# Designing a minibinder for the ribonuclease P protein component

The target was the ribonuclease P protein component from Bacillota.

Target sequence: MIIIKNNKEYKSVYNCKDSISDYNIVLFVKKNNLGYNRFGFTAAKKIKLAVKRNIIRRRLKEIVRLNECNLKEGYDFVLMARVNAADSDYKSLEKSFFKLMKKKKMLKGDLNK

Starting binder: MRRLSRRELRRRAREVYEEAREQGVLSPDTSLQTVINFLAAYPEPVTEEDAENIYQYFIELVQ

Computed backbone of the complex, before any changes:
Amino acid sequence: MIIIKNNKEYKSVYNCKDSISDYNIVLFVKKNNLGYNRFGFTAAKKIKLAVKRNIIRRRLKEIVRLNECNLKEGYDFVLMARVNAADSDYKSLEKSFFKLMKKKKMLKGDLNK
Amino acid sequence: MRRLSRRELRRRAREVYEEAREQGVLSPDTSLQTVINFLAAYPEPVTEEDAENIYQYFIELVQ
């Protein structure tokens, strides 16, 4: 899994019109010209406890690590945990991941949808 | 959805300012679209008109 590391790349993704959200996550998606995917994981500042922000980011990283092979290639993704997600469990975050990725048509083969 | 007061618009602009700073993307050329996208991280809904007004206050804060 390749991680977005510099602020210019985050800024570019945050400026995209293709963001969508559900209860837990804002998903930012921007096409790149690299032939592979890059990922950023962050959490809203208003999730007060740094421990909670870190737990949520770690869970989002694990969800993507297990499922990145199912995603279309050539995109930069940023997953930002919303304030609402402060106490969400792993399964709730996983549901949000799949729901949003399906909505953005980012799953490979889209399972013929 | 209710129109936000000027005090509320300014408060929301400060929230977005702090979020942009924490995310490492605060700059004088931060776009309206970036502000709209950051407002989406918060539970309170925002109309397009209010987002534009928040953006104007955000720009004032950056300058």
């Amino acid at each position: 899994m390749i991680i977005i590391k510099n602020n210019k790349e985050y800024k570019s993704v945050y400026n995209c019109k293709d963001s969508i959200s559900d209860y837990n996550i804002v998903l930012f998606v921007k096409k790149n010209n690299l032939g592979y995917n890059r990922f950023g994981f962050t959490a809203a500042k208003k999730i007060k406890l740094a421990v909670k922000r870190n737990i949520i980011r770690r869970r989002l990283k694990e969800i993507v690590r297990l499922n990145e092979c199912n995603l279309k290639e050539g995109y930069d993704f940023v997953l930002m945990a919303r304030v609402n997600a402060a106490d969400s469990d792993y399964k709730s975050l996983e549901k949000s991941f799949f729901k949003l990725m399906k909505k953005k048509k980012m799953l490979k083969g889209d399972l013929n949808k | 959805m209710r129109r936000l007061s000027r005090r509320e618009l300014r408060r929301r602009a400060r929230e977005v300012y702090e979020e942009a700073r924490e995310q490492g993307v605060l700059s004088p050329d931060t776009s309206l679209q970036t502000v709209i996208n950051f407002l989406a991280a918060y539970p309170e809904p925002v109309t397009e008109e209010d987002a534009e007004n928040i953006y104007q206050y955000f720009i004032e804060l950056v300058q």

Every structure and binding effect described here was predicted by computation, not measured.

## Helix 2 and its flanking loops

The first mutant, V25→Y + Y42→E, scored below its parent, the starting binder. Binder V25, in the loop after helix 1, had rested against target Y10, K11 and Y14, while binder Y42, after helix 2, had lain against target K46 and V83. The mutant could not be placed reliably, and the two effects could not be separated.

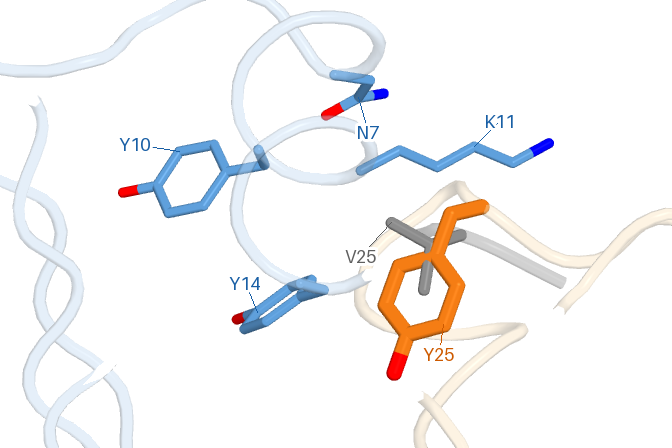
Binder V25→Y near target N7, Y10, K11 and Y14, with the old side chain gray, the new one orange and target residues blue. Dashes in these pictures mark polar contacts in a single prediction; the text goes by what most predictions agree on, which may be fewer bonds.

A40→E + A41→L, in helix 2, was predicted to bind better and became the parent. Both positions kept their backbone hydrogen bonds, to target R82 and V83 respectively. The glutamate added a hydrogen bond to target S21, and the leucine packed against target A44, M80 and R82. The longer side chains probably reached surface that alanine left uncovered, though neither was tested alone.

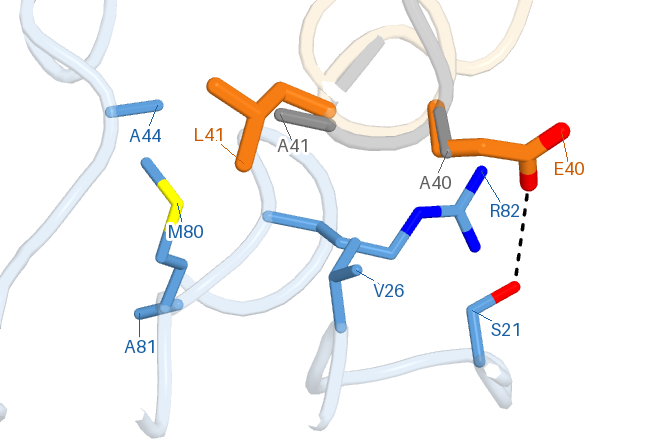
Binder A40→E + A41→L with target S21, V26, A44, M80, A81 and R82.

F38→N was predicted to be strongly deleterious. This helix 2 phenylalanine had packed against target Y14 and M80, and no dependable binding mode emerged without it. A small polar amide was probably a poor partner for those aromatic and nonpolar side chains.

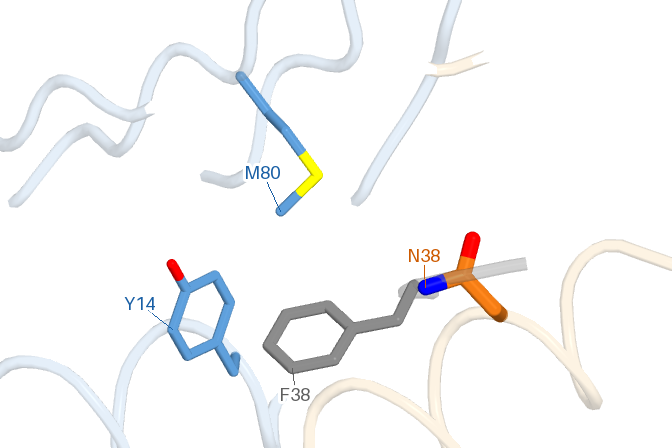
Binder F38→N beside target Y14 and M80.

## Side chains along both helices

Q23→E + T47→S scored below the parent. At the end of helix 1, glutamate retained the glutamine's hydrogen bond to target Y14 and its packing with Y14 and T42, but lost contact with target M80. Binder loop position 47 made no lasting target contact with either side chain. Binder E40 newly touched target V26, evidently without making up the difference.

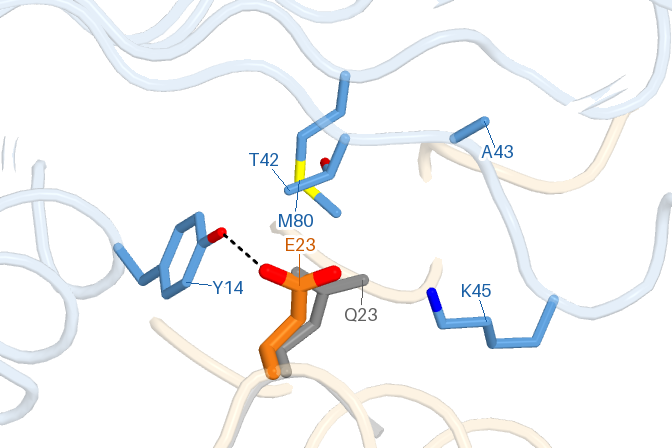
Binder Q23→E among target Y14, T42, A43, K45 and M80.

With Q33→F, the design was predicted to bind worse. The helix 2 glutamine had lain along target N15, C16 and K17. A rigid ring may have fitted this largely polar stretch poorly, but the mutant's placement was too uncertain to tell.

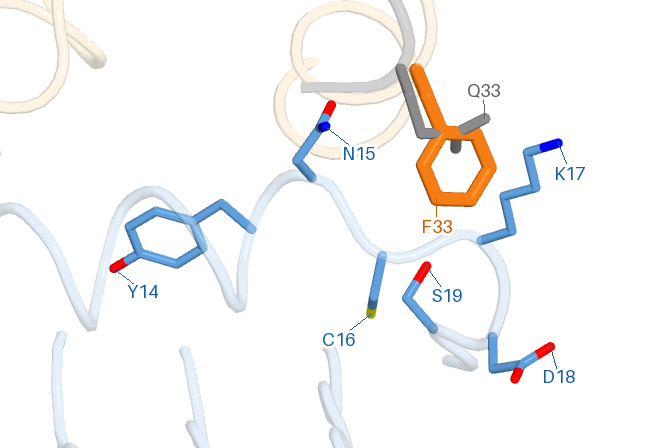
Binder Q33→F beside the target segment from Y14 to S19.

E40→K scored far above the parent and was carried forward. The backbone hydrogen bond to target R82 remained, while the bond to target S21 gave way to bonds with both the side chain and backbone of target S19. Lysine can donate to a backbone carbonyl, which glutamate cannot. That local fit may explain why a positive charge was favored even against a lysine-rich target.

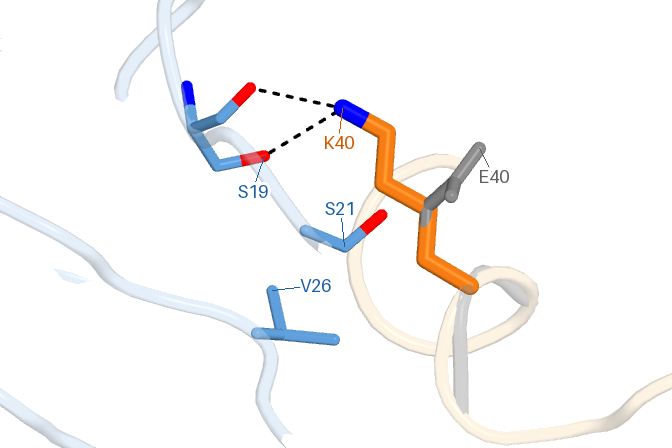
Binder E40→K with target S19, S21 and V26.

E19→W + F38→R was predicted to bind far worse, and its bound arrangement was unresolved. In helix 1, binder E19 had touched target A44 and hydrogen-bonded to the backbone of target K45. The other substitution put a charge where phenylalanine had covered target Y14 and M80. Either change could have been responsible.

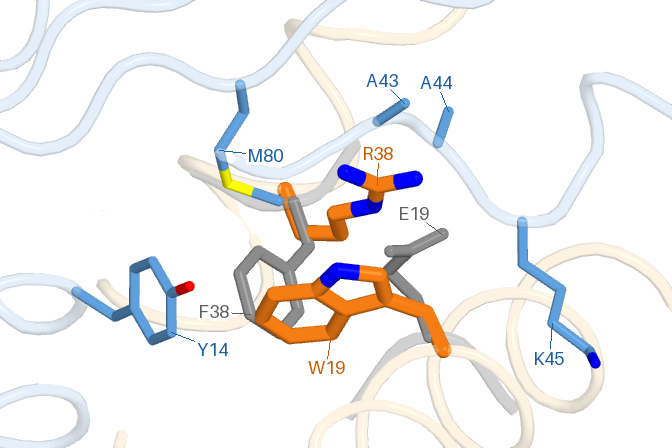
Binder E19→W + F38→R, overlaid on the parent's pose, with target Y14, A43, A44, K45 and M80.

Q23→D + Q33→S scored far below the parent. Both side chains became shorter: binder Q23 had reached target Y14, T42 and M80, and binder Q33 had met target C16 and K17. Without a trustworthy model of the complex, the loss could not be assigned to either.

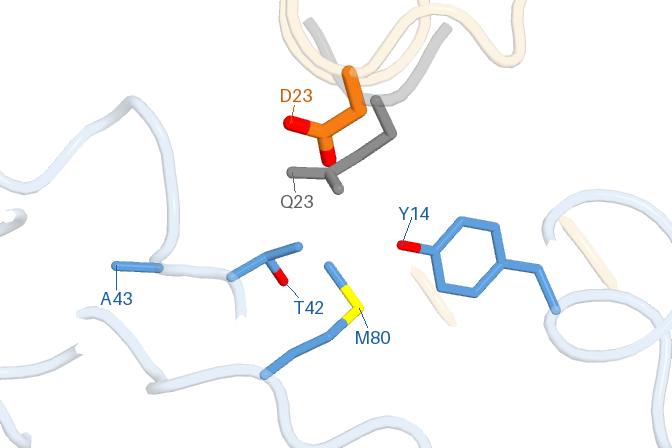
Binder Q23→D, overlaid on the parent's pose, with target Y14, T42, A43 and M80.

## The loop facing target K11

V25→F was predicted to be highly deleterious. The ring kept valine's contacts with target K11 and Y14 but not Y10. Binder Q23 also lost target M80, binder S27 lost its hydrogen bond to target K11, and binder R21 came near the like-charged target K45. The bulkier residue seemed to displace the loop and its neighbors.

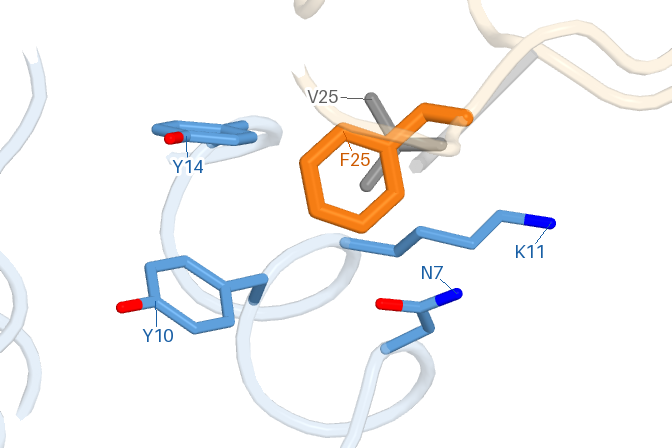
Binder V25→F against target N7, Y10, K11 and Y14.

The mutant S27→Q + L41→M scored far below the parent. The loop glutamine preserved the hydrogen bond to target K11 and added packing there, while methionine kept target A44 and M80 but lost leucine's contact with R82. Binder Q23 and V25 also parted from target M80 and Y10, respectively. Looser packing was a plausible cause, though neither substitution was isolated.

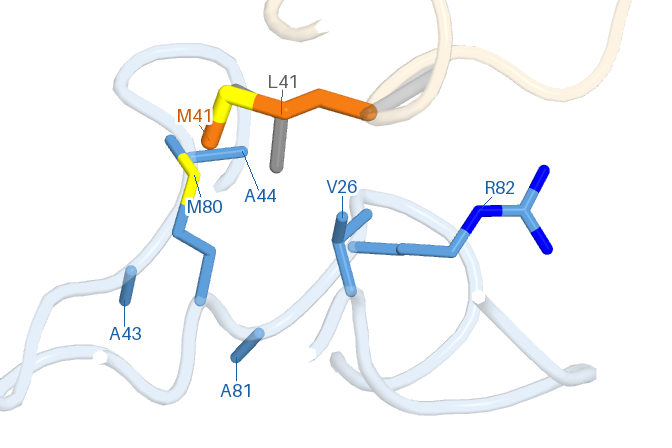
Binder L41→M with target V26, A44, M80 and R82.

For V25→Y + S31→H, predicted binding was far worse, and no reliable complex was found. Binder S31 had hydrogen-bonded to target N15, and binder V25 had nestled against target Y10, K11 and Y14. The result was consistent with limited room for a ring at position 25, although histidine may have contributed.

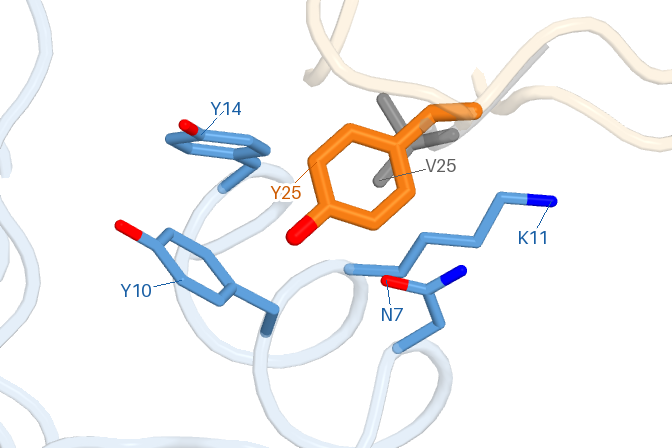
Binder V25→Y beside target N7, Y10, K11 and Y14.

## Helix 1 and the loop after helix 2

A20→I + Y42→F was predicted to be beneficial and became the parent. Position 20, in helix 1, had no persistent target contact before or after. Phenylalanine preserved tyrosine's packing with target K46 and V83 and its backbone bond to R82, suggesting that the hydroxyl was dispensable. Elsewhere, binder E19 and T34 gained hydrogen bonds to the target K46 backbone and target N15, respectively, while binder E22 lost its salt bridge to target K45. The contacts at the substituted positions did not explain the gain.

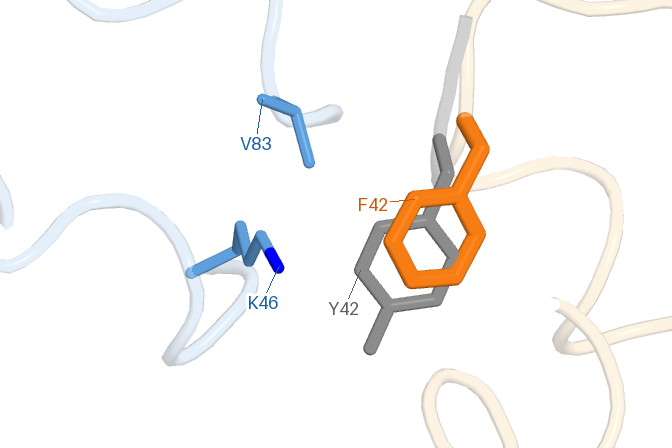
Binder Y42→F next to target K46 and V83.

T47→S alone was predicted to be neutral, so the parent was kept. Neither side chain engaged the target consistently. This suggested that Q23→E had caused the earlier loss in their joint mutant, although the parent had since changed.

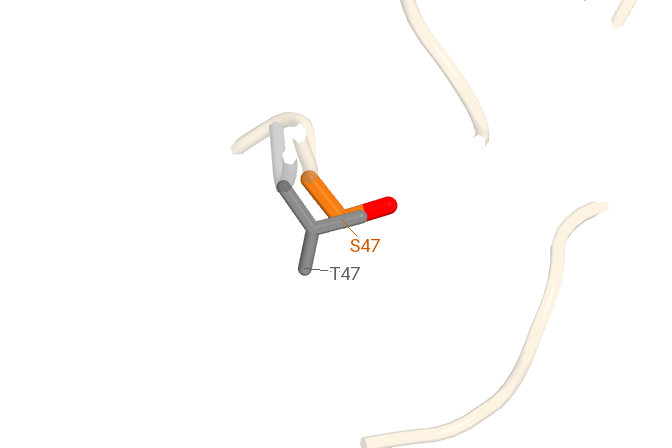
Binder T47→S, with no target residue near enough to draw.

R11→E + Q23→D scored above the parent and replaced it. Aspartate packed against and hydrogen-bonded to target Y14, giving up glutamine's contacts with target T42, A43 and M80. Binder Q33 gained a bond to the target C16 backbone, while binder S27 and D29 lost their polar links to target K11. Position 11, in helix 1, made no stable target contact, but reversing its charge may have suited the basic target at a distance. Since Q23→D had also appeared in a mutant that scored far below its parent, it could not be credited alone.

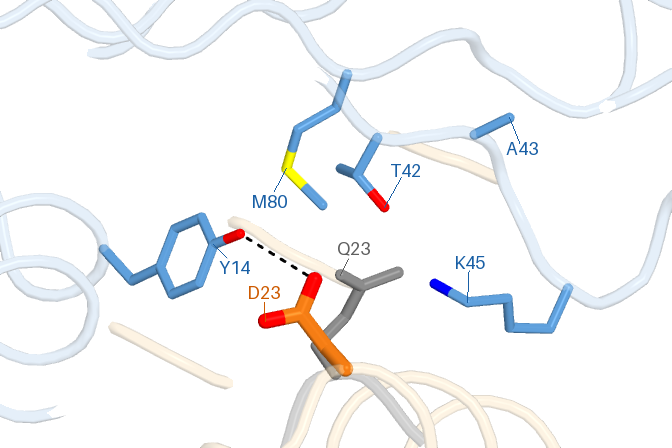
Binder Q23→D among target Y14, T42, A43, K45 and M80.

## Around target M80, K46 and S19

F38→V + F42→V was predicted to bind much worse. Binder V38 still touched target Y14 but no longer M80, and binder V42 kept the backbone bond to target R82 but lost K46. Valine is nonpolar too, so the likely problem was its shorter reach at one or both sites.

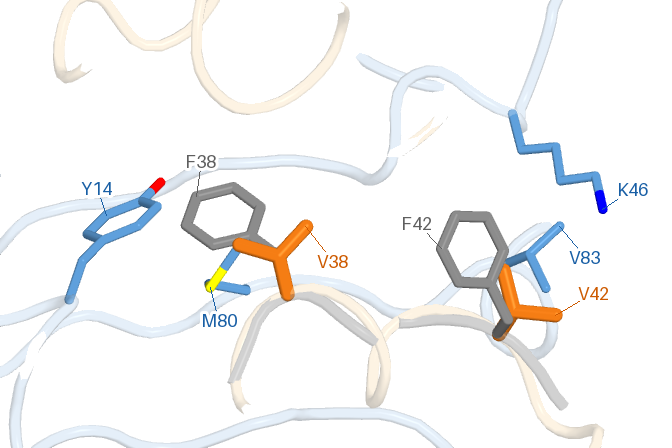
Binder F38→V + F42→V with target Y14, K46, M80 and V83.

F38→S scored far below the parent. Serine only grazed target Y14 and lost target M80 altogether. As with asparagine, this single substitution suggested that the site needed a large nonpolar side chain spanning both residues.

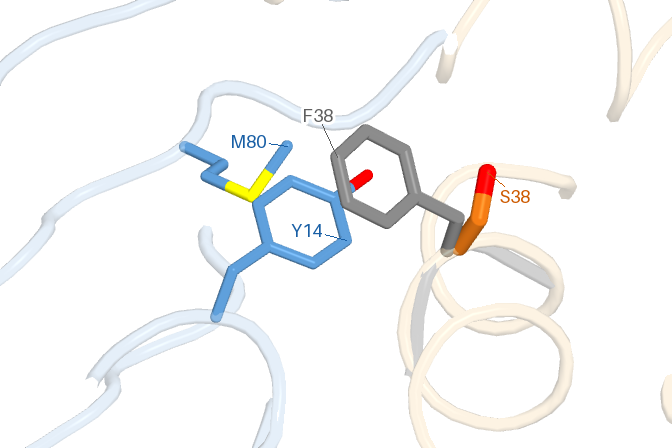
Binder F38→S near target Y14 and M80.

E19→D + K40→S was predicted to be strongly deleterious, leaving the binder's position uncertain. Binder E19 had bonded to the backbone of target K45 and K46, while binder K40 had bonded to target S19 and touched V26. The shorter replacements probably could not span those distances, though their separate effects were unknown.

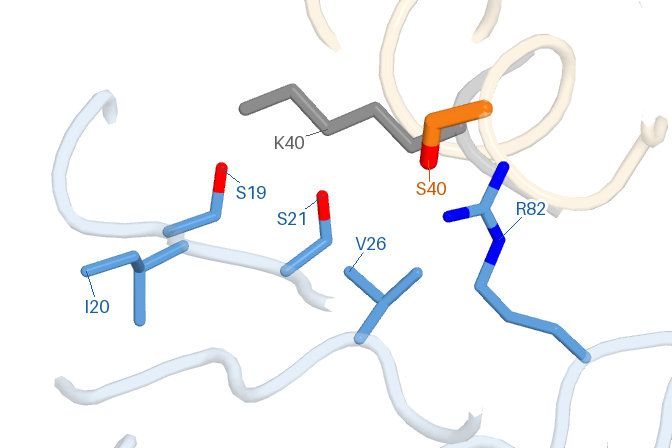
Binder K40→S with target S19, I20, S21, V26 and R82.

## The whole interface

The best design carried R11→E + A20→I + Q23→D + A40→K + A41→L + Y42→F. It scored far above the starting binder, and its interface was predicted with confidence.

Final sequence: MRRLSRRELRERAREVYEEIREDGVLSPDTSLQTVINFLKLFPEPVTEEDAENIYQYFIELVQ

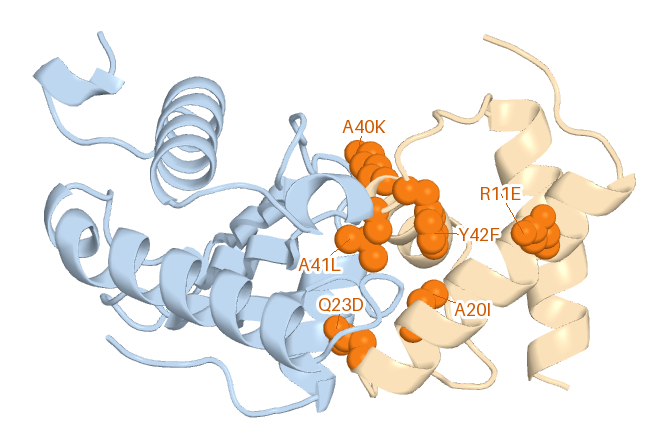
The final complex, with the target pale blue, the binder pale orange and side chains that differ from the start as orange spheres.

The predictions favored a nonpolar center, with binder F38 across target Y14 and M80, binder L41 against target A44 and M80, and an aromatic residue at binder position 42 beside target K46. Around it, they favored long polar side chains that reached the target backbone: binder K40 at target S19, binder E19 at target K45 and K46, and binder Q33 at target C16. Binder N37 hydrogen-bonded to target Y14, C16 and S19 but was never varied. Compact valine was preferred at binder position 25, while aspartate at 23 was favored only in the mutant that also carried R11→E.

The clearest things to avoid were small or polar replacements for binder F38, aromatic rings at binder position 25 and phenylalanine at 33. Methionine at 41 and shorter side chains at 19, 33, 40 and 42 were also disfavored, but only on the evidence of paired substitutions.